Target, an AraC-family transcriptional regulator from Desulfovibrionaceae (possibly a single domain of it): MADRSTEYREIPGLKGVGVVRHAGPPPTTARHAHRSVCVGAVLSGVRAIETPDGRREASAGQVLVIPSGLAHACPDAGESDSVTVSLAPACFETAGLAPCLAPDAPCVIDDPARFGDVLRLADLARGAASHLERQAALLAVMEPLCREGDRSDVDPAEPERIALVRRHLDAACAEDVRLEDLAGLAGCSPCRLNRLFARTVGMPPHEYQVLRRVGLAKACIRGGMGLAESAAEAGFSDQSHMTRCFRKVMGMTPGVFAAGVSAAKKG

Starting nanobody, numbered sequentially along the chain: QVQLVETGGGLVQPGGSLRLSCTASGFTLGLSVFTWYRQAPGKQRELVAVILSGFLIYNYTDSVRGRFTISRDNTKNMVYLQMNSLKPEDTAVYYCNVGSRESWGQGTQVTVSS

A model of the two together, with the target as the first chain:
Amino acid sequence: MADRSTEYREIPGLKGVGVVRHAGPPPTTARHAHRSVCVGAVLSGVRAIETPDGRREASAGQVLVIPSGLAHACPDAGESDSVTVSLAPACFETAGLAPCLAPDAPCVIDDPARFGDVLRLADLARGAASHLERQAALLAVMEPLCREGDRSDVDPAEPERIALVRRHLDAACAEDVRLEDLAGLAGCSPCRLNRLFARTVGMPPHEYQVLRRVGLAKACIRGGMGLAESAAEAGFSDQSHMTRCFRKVMGMTPGVFAAGVSAAKKG
Amino acid sequence: QVQLVETGGGLVQPGGSLRLSCTASGFTLGLSVFTWYRQAPGKQRELVAVILSGFLIYNYTDSVRGRFTISRDNTKNMVYLQMNSLKPEDTAVYYCNVGSRESWGQGTQVTVSS
């Protein structure tokens, strides 16, 4: 029997979210059910489940979704490597998402974007990130699993409330901002706030925060501050976190930027 | 808007090696997941390898494990696929992707034949 490896982690700041990495043969289990919704990205091999309605299989590059409360067994389908995100039902309720999963139908999603979303969320169990970054990754996994609400009530004050949220981010971008705090300012659910901000501002709140933090880091560096100190001042968890974000925004590392600033001052 | 450019394909003999490169340009915070796919004639695209920015979870399909190696140069924003011990069944157009159904490059042709 081939060795199985299993690693479990929780994601800091995301209550009710667990991440499991399986490699090798999956655990063969008797029929059972979970309260959590399980969303599994298959990295290699085949992941299979058996339900009362039959068998479902997901292969490399696909996502297997097991709804809350669905009775299933995990048959031996050979060796596989997969990353599964376990989502407590409260995650959806807290985000303001409508109850959304057909409770009796697992599904296989063959979409590189959904596959990437699961991996990005799972990756945050180990990495430096802001709360907004973690919350955005969680929403990206949850939203496709929800039925679109056809509540298209337009609130005439929404643009003004989004402008208030934007001003708050402008003033507090270096602080550890949470999505529910922004949602409170906007008077709506976290999920609705994320969507409305993206529509109104042209990007979601977490991307906007990164832009503002990079701007702050640039100012710190121009003022002669060291890179580690600049990262802390701009609200990044560490210099590595700043470097990743800075490169994505500026197309160069903070070190390259700092060298250019120093050269200009000597000239 | 991300643009992806794959290079490094070509014709090689069985047992040969190639190194594919993927250059991503543009800004998006969603670019932390890079994948290589390949598509042989008459077949659907299949996942070949995955790399995550900064956390280095490397994974490979069974058919290429031990022969292909994915890597990333963070200073150049490039992802590579080193392909060794190439076999005729590796013949395909190879694509990189950044977790987007819509952002595909033109791909690079790899042909393995005598």

No experiment stands behind the structures or binding outcomes below; all are computed predictions.

## Round 1: S100N

Per the model, S100N in the binder's CDR3 probably impaired recognition of the target. Ser100 had only grazed the target's Pro112 and Ala113, and with asparagine there the binder could not be placed reliably. The larger amide may have been hard to accommodate beside that helix, but the contacts did not establish a cause. The starting sequence remained the working design.

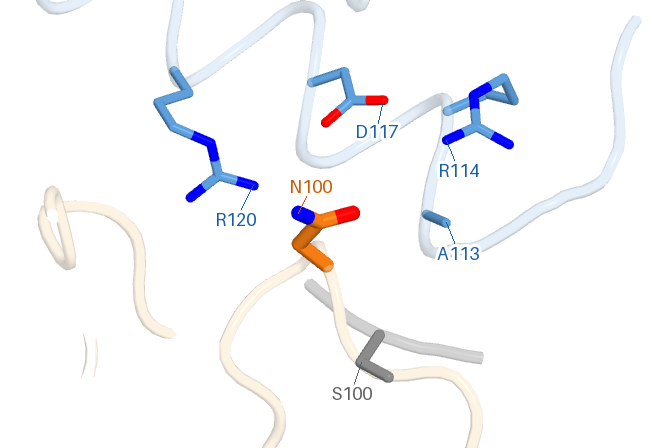
S100N near target residues Ala113, Arg114, Asp117 and Arg120, with the old side chain gray, the new one orange and the target's residues blue. Each close-up shows one of several predicted models, with close polar atoms joined by dashes; the text goes by what most predictions agree on, which may be fewer bonds.

## Round 2: L29S/G99S

With L29S/G99S, in CDR1 and CDR3 respectively, the predicted affinity fell. The binder's Leu29 had rested against the target's His206, Glu207 and Val210, with a backbone hydrogen bond to Lys248. Gly99 had lain at the edge of the target's Pro112, Ala113 and Arg120. The variant gave no dependable complex, and the effect of removing hydrophobic bulk at one site could not be separated from that of adding a side chain at the other. Neither substitution was kept.

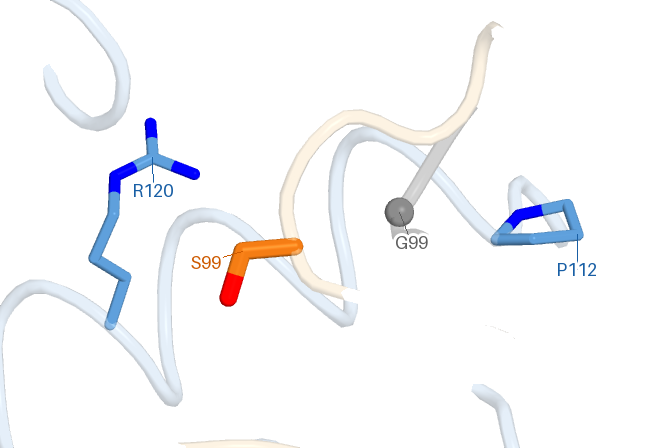
The G99S site with target residues Pro112 and Arg120.

## Round 3: L31P

The CDR1 variant L31P was compared with the working design, and its predicted binding was judged better. Leu31 had brushed the target's Lys248, whereas Pro31 made no persistent contact. Elsewhere, the binder's Leu29 gained contact with the target's Val249, while its Val33 lost contact with Leu119. Proline restricts the backbone, so the benefit may have come from holding CDR1 in a useful shape. L31P entered the working design.

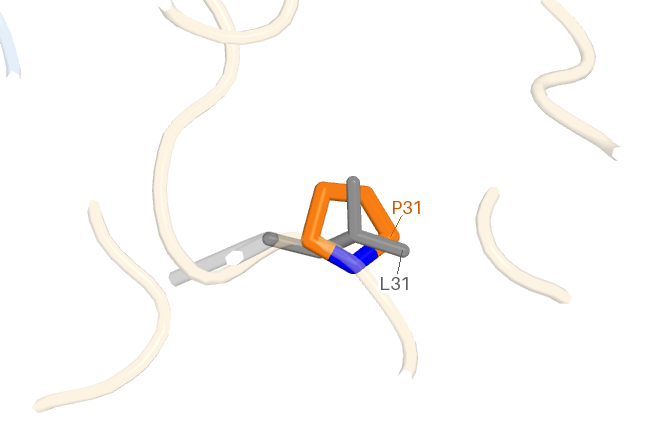
The L31P site, with no target residue close enough to be drawn.

## Round 4: G99S

By the model's reckoning, G99S alone made a much weaker binder than the working design. Gly99 had only light contact with the target's Pro112, Ala113 and Arg120, yet serine left the binding position uncertain. Glycine fits tight spaces and allows backbone angles that other residues resist, and either property could have mattered here. This substitution may also have been enough to account for round 2. Gly99 stayed.

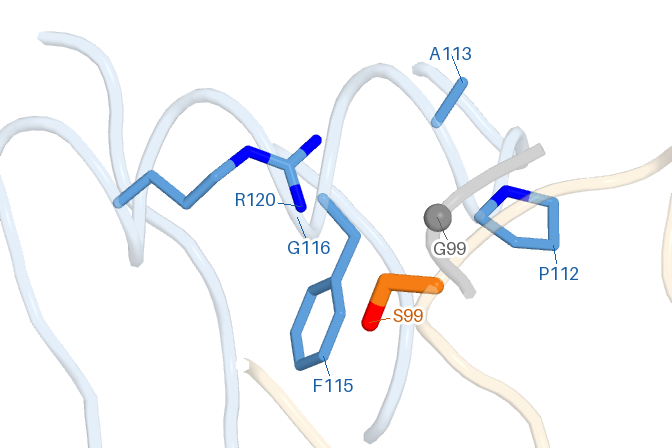
G99S with target residues Pro112, Ala113, Phe115, Gly116 and Arg120.

## Round 5: S100V

When the binder carried S100V, its computed affinity dropped. Ser100 had skimmed the target's Pro112 and Ala113, while valine reached only Ala113, and faintly. Two other contacts disappeared: binder Leu29 with target Val249, and binder Arg101 with target Asp111. Both a polar and a hydrophobic replacement had now fared worse than serine, suggesting that its small size suited this position. The substitution was discarded.

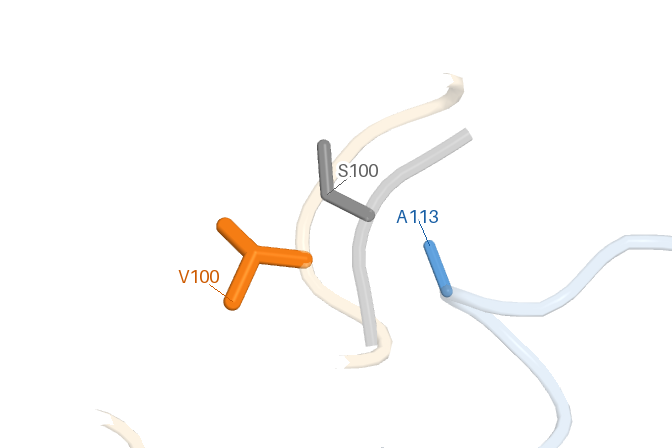
S100V beside the target's Ala113.

## Round 6: R101H

According to the model, R101H in CDR3 probably weakened recognition. Arg101 had lain against the target's Asp111, a natural partner for a long, positively charged side chain. Histidine, shorter and mostly neutral, made only a glancing contact with Ala113. Losing Asp111 was a plausible cost in this version of the interface, and the working design was unchanged.

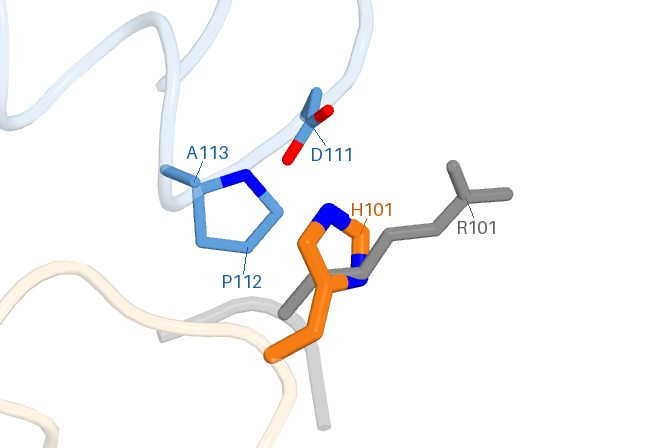
R101H with target residues Asp111, Pro112 and Ala113.

## Round 7: N97S

With N97S, at the base of CDR3, the predicted affinity fell steeply. Asn97 had made only marginal contact with the target's Pro112, and the serine variant could not be positioned with confidence. So small a contact did not explain so large a loss. The asparagine may have supported the loop's own structure, and it was retained.

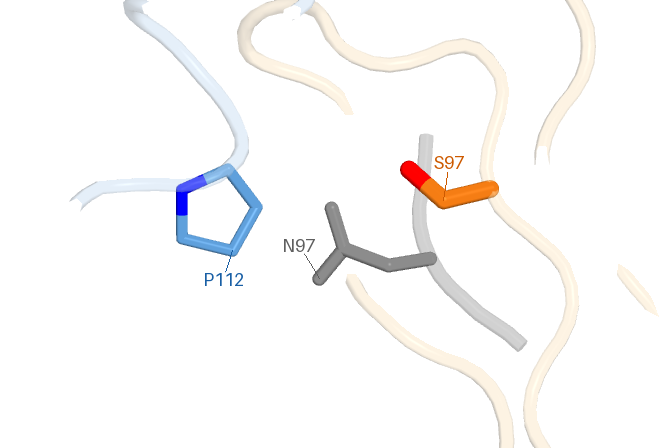
N97S beside the target's Pro112.

## Round 8: L29Y/G99I

The L29Y/G99I variant was set against the working design, and its modelled binding was judged far worse. The binder's Leu29 had nestled among the target's Glu207, Val210 and Val249, and Gly99 had just reached Pro112, Ala113 and Arg120. No reliable arrangement emerged with the two larger side chains. Isoleucine at 99 could have sufficed, given the result for serine there, so the round said little about tyrosine at 29. Both were dropped.

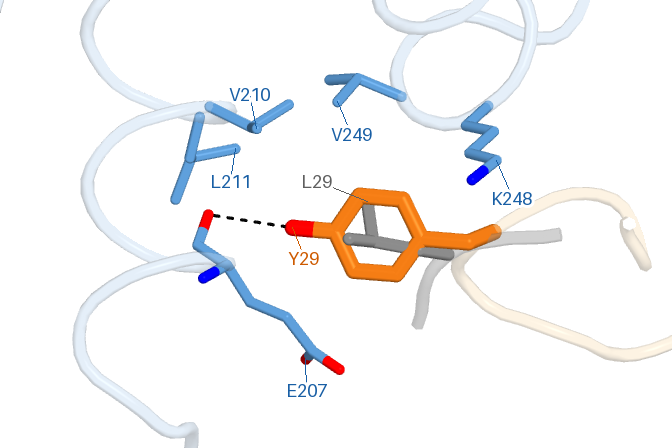
The L29Y site with target residues Glu207, Val210, Leu211, Lys248 and Val249.

## Round 9: G30N/F55L

In the model's estimate, G30N/F55L, in CDR1 and CDR2, made a stronger binder than the working design. Gly30 had been in slight contact with the target's Lys248. Asn30 settled against that lysine, formed a backbone-to-backbone hydrogen bond with it, and hydrogen-bonded to the backbone of Arg247.

Phe55 had leaned on the target's Arg126. Leu55 kept that contact and added Asp123, including a backbone hydrogen bond, perhaps because the smaller side chain let CDR2 sit closer. The binder's Asn59 gained contact with the target's Asp81, while its Leu29 lost Val210. Either substitution could have driven the gain, and both were carried forward.

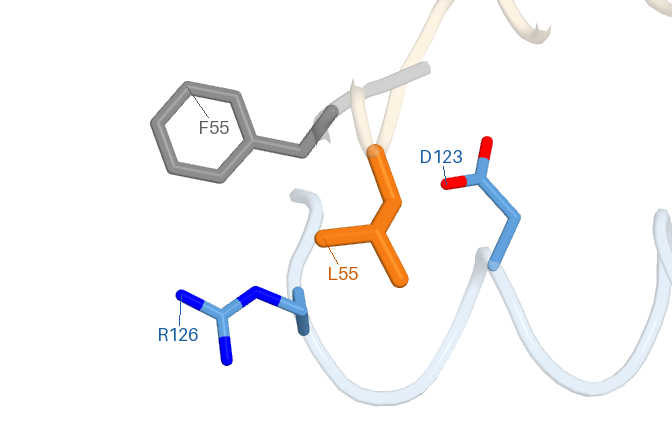
The F55L site with target residues Asp123 and Arg126.

## Round 10: L29S

With the binder carrying L29S alone, its expected affinity dropped sharply. Leu29 had fitted against the target's Glu207, Lys248 and Val249, whereas serine only brushed the first two. Leucine can cover both a valine and the aliphatic stems of charged residues, and in this version of CDR1 nothing appeared to make up for that lost surface. The working design kept Leu29.

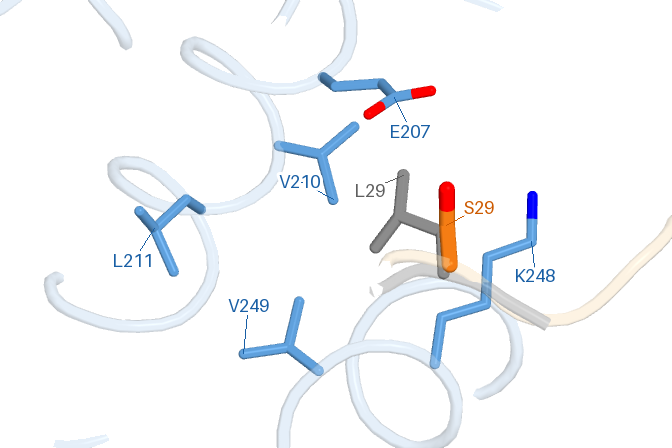
L29S with target residues Glu207, Val210, Leu211, Lys248 and Val249.

## Round 11: S53I

Per the model, S53I in CDR2 probably enhanced recognition. Serine and isoleucine alike only grazed the target's Asp123, and the changes appeared elsewhere. The binder's Ser32 gained a hydrogen bond to Asp123, Leu55 reached the target's Ala122, and Phe27 met Leu211. Contacts of binder Leu29 with Lys248 and binder Val50 with Phe115 were lost. The branched side chain may have helped indirectly, by adjusting how CDR1 and CDR2 sat together. S53I was adopted.

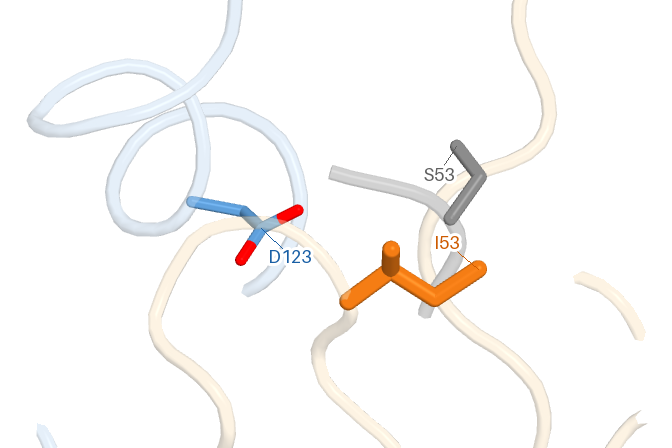
S53I beside the target's Asp123.

## Round 12: L52N/L55F/I57Y/S100L

With L52N/L55F/I57Y/S100L, three substitutions in CDR2 and one in CDR3, the computed affinity fell a long way. The binder's Leu52 had covered the target's Leu119 and Asp123, and Leu55 had lain along Ala122, Asp123 and Arg126. Ile57 had met Arg21 on a target strand, while Ser100 had skirted Asp117 and Arg120. The variant had no trustworthy placement. Making position 52 polar or enlarging any of the other three could have disturbed the fit, but no single cause was isolated. None was kept.

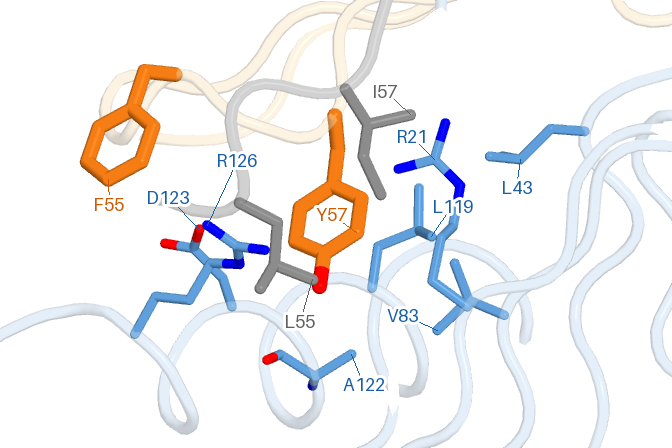
I57Y and L55F with target residues Arg21, Leu43, Val83, Leu119, Ala122, Asp123 and Arg126.

## Round 13: R101G

The R101G variant was weighed against the working design, and its predicted binding was judged about equivalent. By then Arg101 no longer lay against the target's Asp111 and only brushed Ala113, which may explain why replacing it cost less than in round 6. Gly101 lightly touched Pro112 and Ala113. The binder's Leu29 gained contact with the target's Glu133, and its Thr75 gained a backbone hydrogen bond with Arg247. With no clear advantage, the substitution was not adopted.

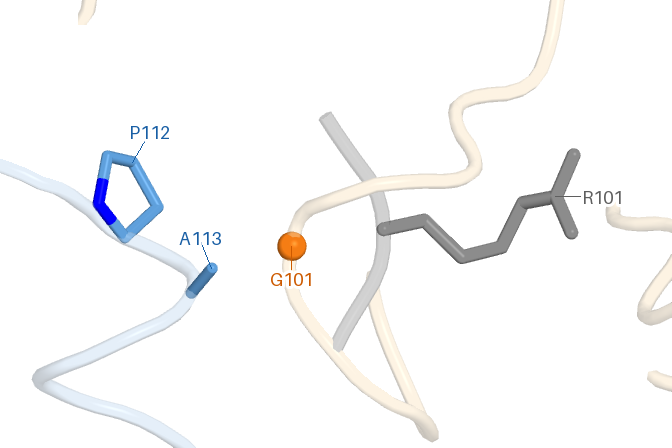
R101G with target residues Pro112 and Ala113.

## Round 14: V33G

By the model's reckoning, V33G in CDR1 produced a far weaker binder. Val33 had pressed against the target's Leu119 and Arg120, while glycine held no lasting contact. The binder's Phe27 also came away from the target's Leu211. Removing the valine probably left a gap over a hydrophobic part of the helix and may have loosened the loop. Val33 stayed.

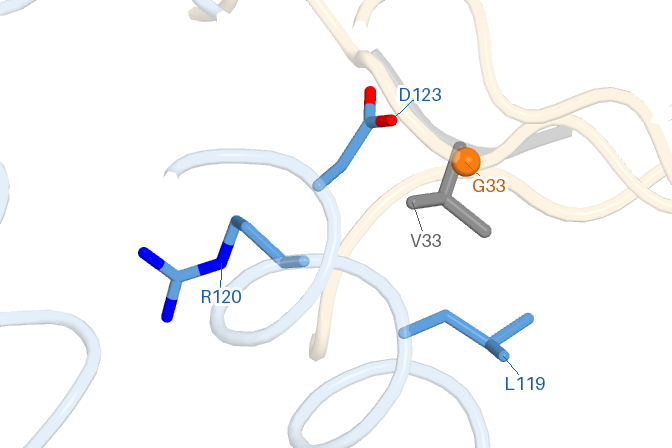
V33G with target residues Leu119, Arg120 and Asp123.

## Round 15: L29S/N30D/L56G/R101G

When the binder carried L29S/N30D/L56G/R101G, spread over all three CDRs, its predicted affinity rose. Asn30 had by then only skimmed the target's Glu133, Arg244 and Lys248. Asp30 sat against His241 and Arg244 and formed a salt bridge with the arginine, a good match for this basic helix. Ser29 gave up leucine's contacts with Glu207 and Val210 but made a backbone hydrogen bond to Lys248. The binder's Thr28 now met Val249 and hydrogen-bonded to the backbone of Glu207.

Position 56 had no stable target contact before or after. Gly101 grazed Pro112, Ala113 and Arg120, where the arginine had grazed only Ala113. Less favorably, the binder's Phe27 lost Leu211, and its Arg72 came close to the like-charged Arg244.

The salt bridge and the new Thr28 contacts may have compensated for L29S, which had been costly alone, although no substitution could be credited individually. All four were kept.

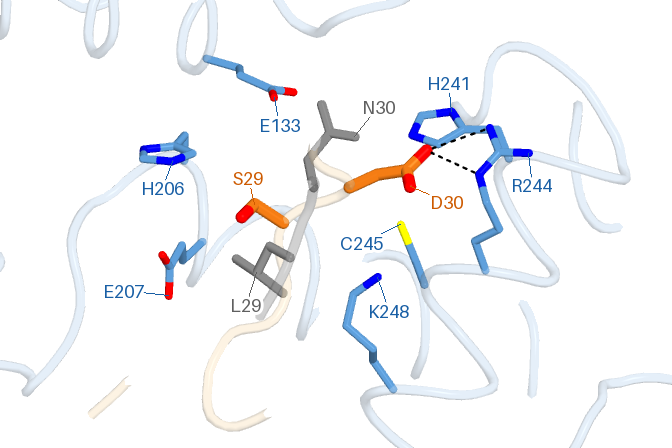
N30D and L29S with target residues Glu133, His206, Glu207, His241, Arg244, Cys245 and Lys248.

## What the predictions favored

The round 15 variant was the best design overall, with a confidently modelled interface and far better predicted binding than the start. It carried L29S/G30D/L31P/S53I/F55L/L56G/R101G.

Final sequence: QVQLVETGGGLVQPGGSLRLSCTASGFTSDPSVFTWYRQAPGKQRELVAVILIGLGIYNYTDSVRGRFTISRDNTKNMVYLQMNSLKPEDTAVYYCNVGSGESWGQGTQVTVSS

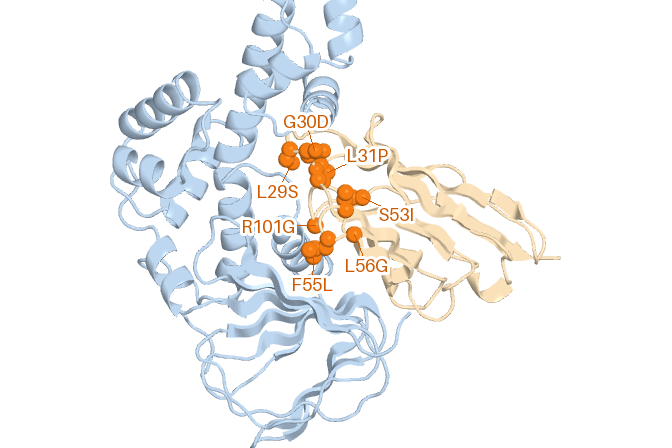
The whole final complex, with the target pale blue, the binder pale orange and the side chains that differ from the start as orange spheres.

Along the target helix from Leu119 to Arg126, the predictions favored aliphatic side chains at binder positions 33, 52 and 55, with hydrogen bonds to Asp123 from Ser32 and the CDR2 backbone. Val33 had the most direct support. Pro31 and Ile53 appeared to help by shaping the loops.

At the basic helix from His241 to Val249, the favored design placed an acidic residue at binder position 30, opposite Arg244. The target's Val210 and Val249 needed nonpolar cover, apparently supplied by either Leu29 or Thr28 of the binder.

Other contacts in the final model were never tested singly. The binder's Leu47 met the target's Ala60, Gly61 and Phe115, while Tyr37 and Trp104 met Pro112. Its Asn59 and Arg65 hydrogen-bonded to Ser44, and its Glu102 formed a salt bridge with Arg114.

In CDR3, the predictions favored keeping Asn97, Gly99 and a small Ser100 despite their sparse contacts, while Arg101 seemed dispensable once it had left Asp111. They argued against enlarging positions 99 or 100, removing the side chain of Val33, or shrinking Leu29 without compensating contacts nearby.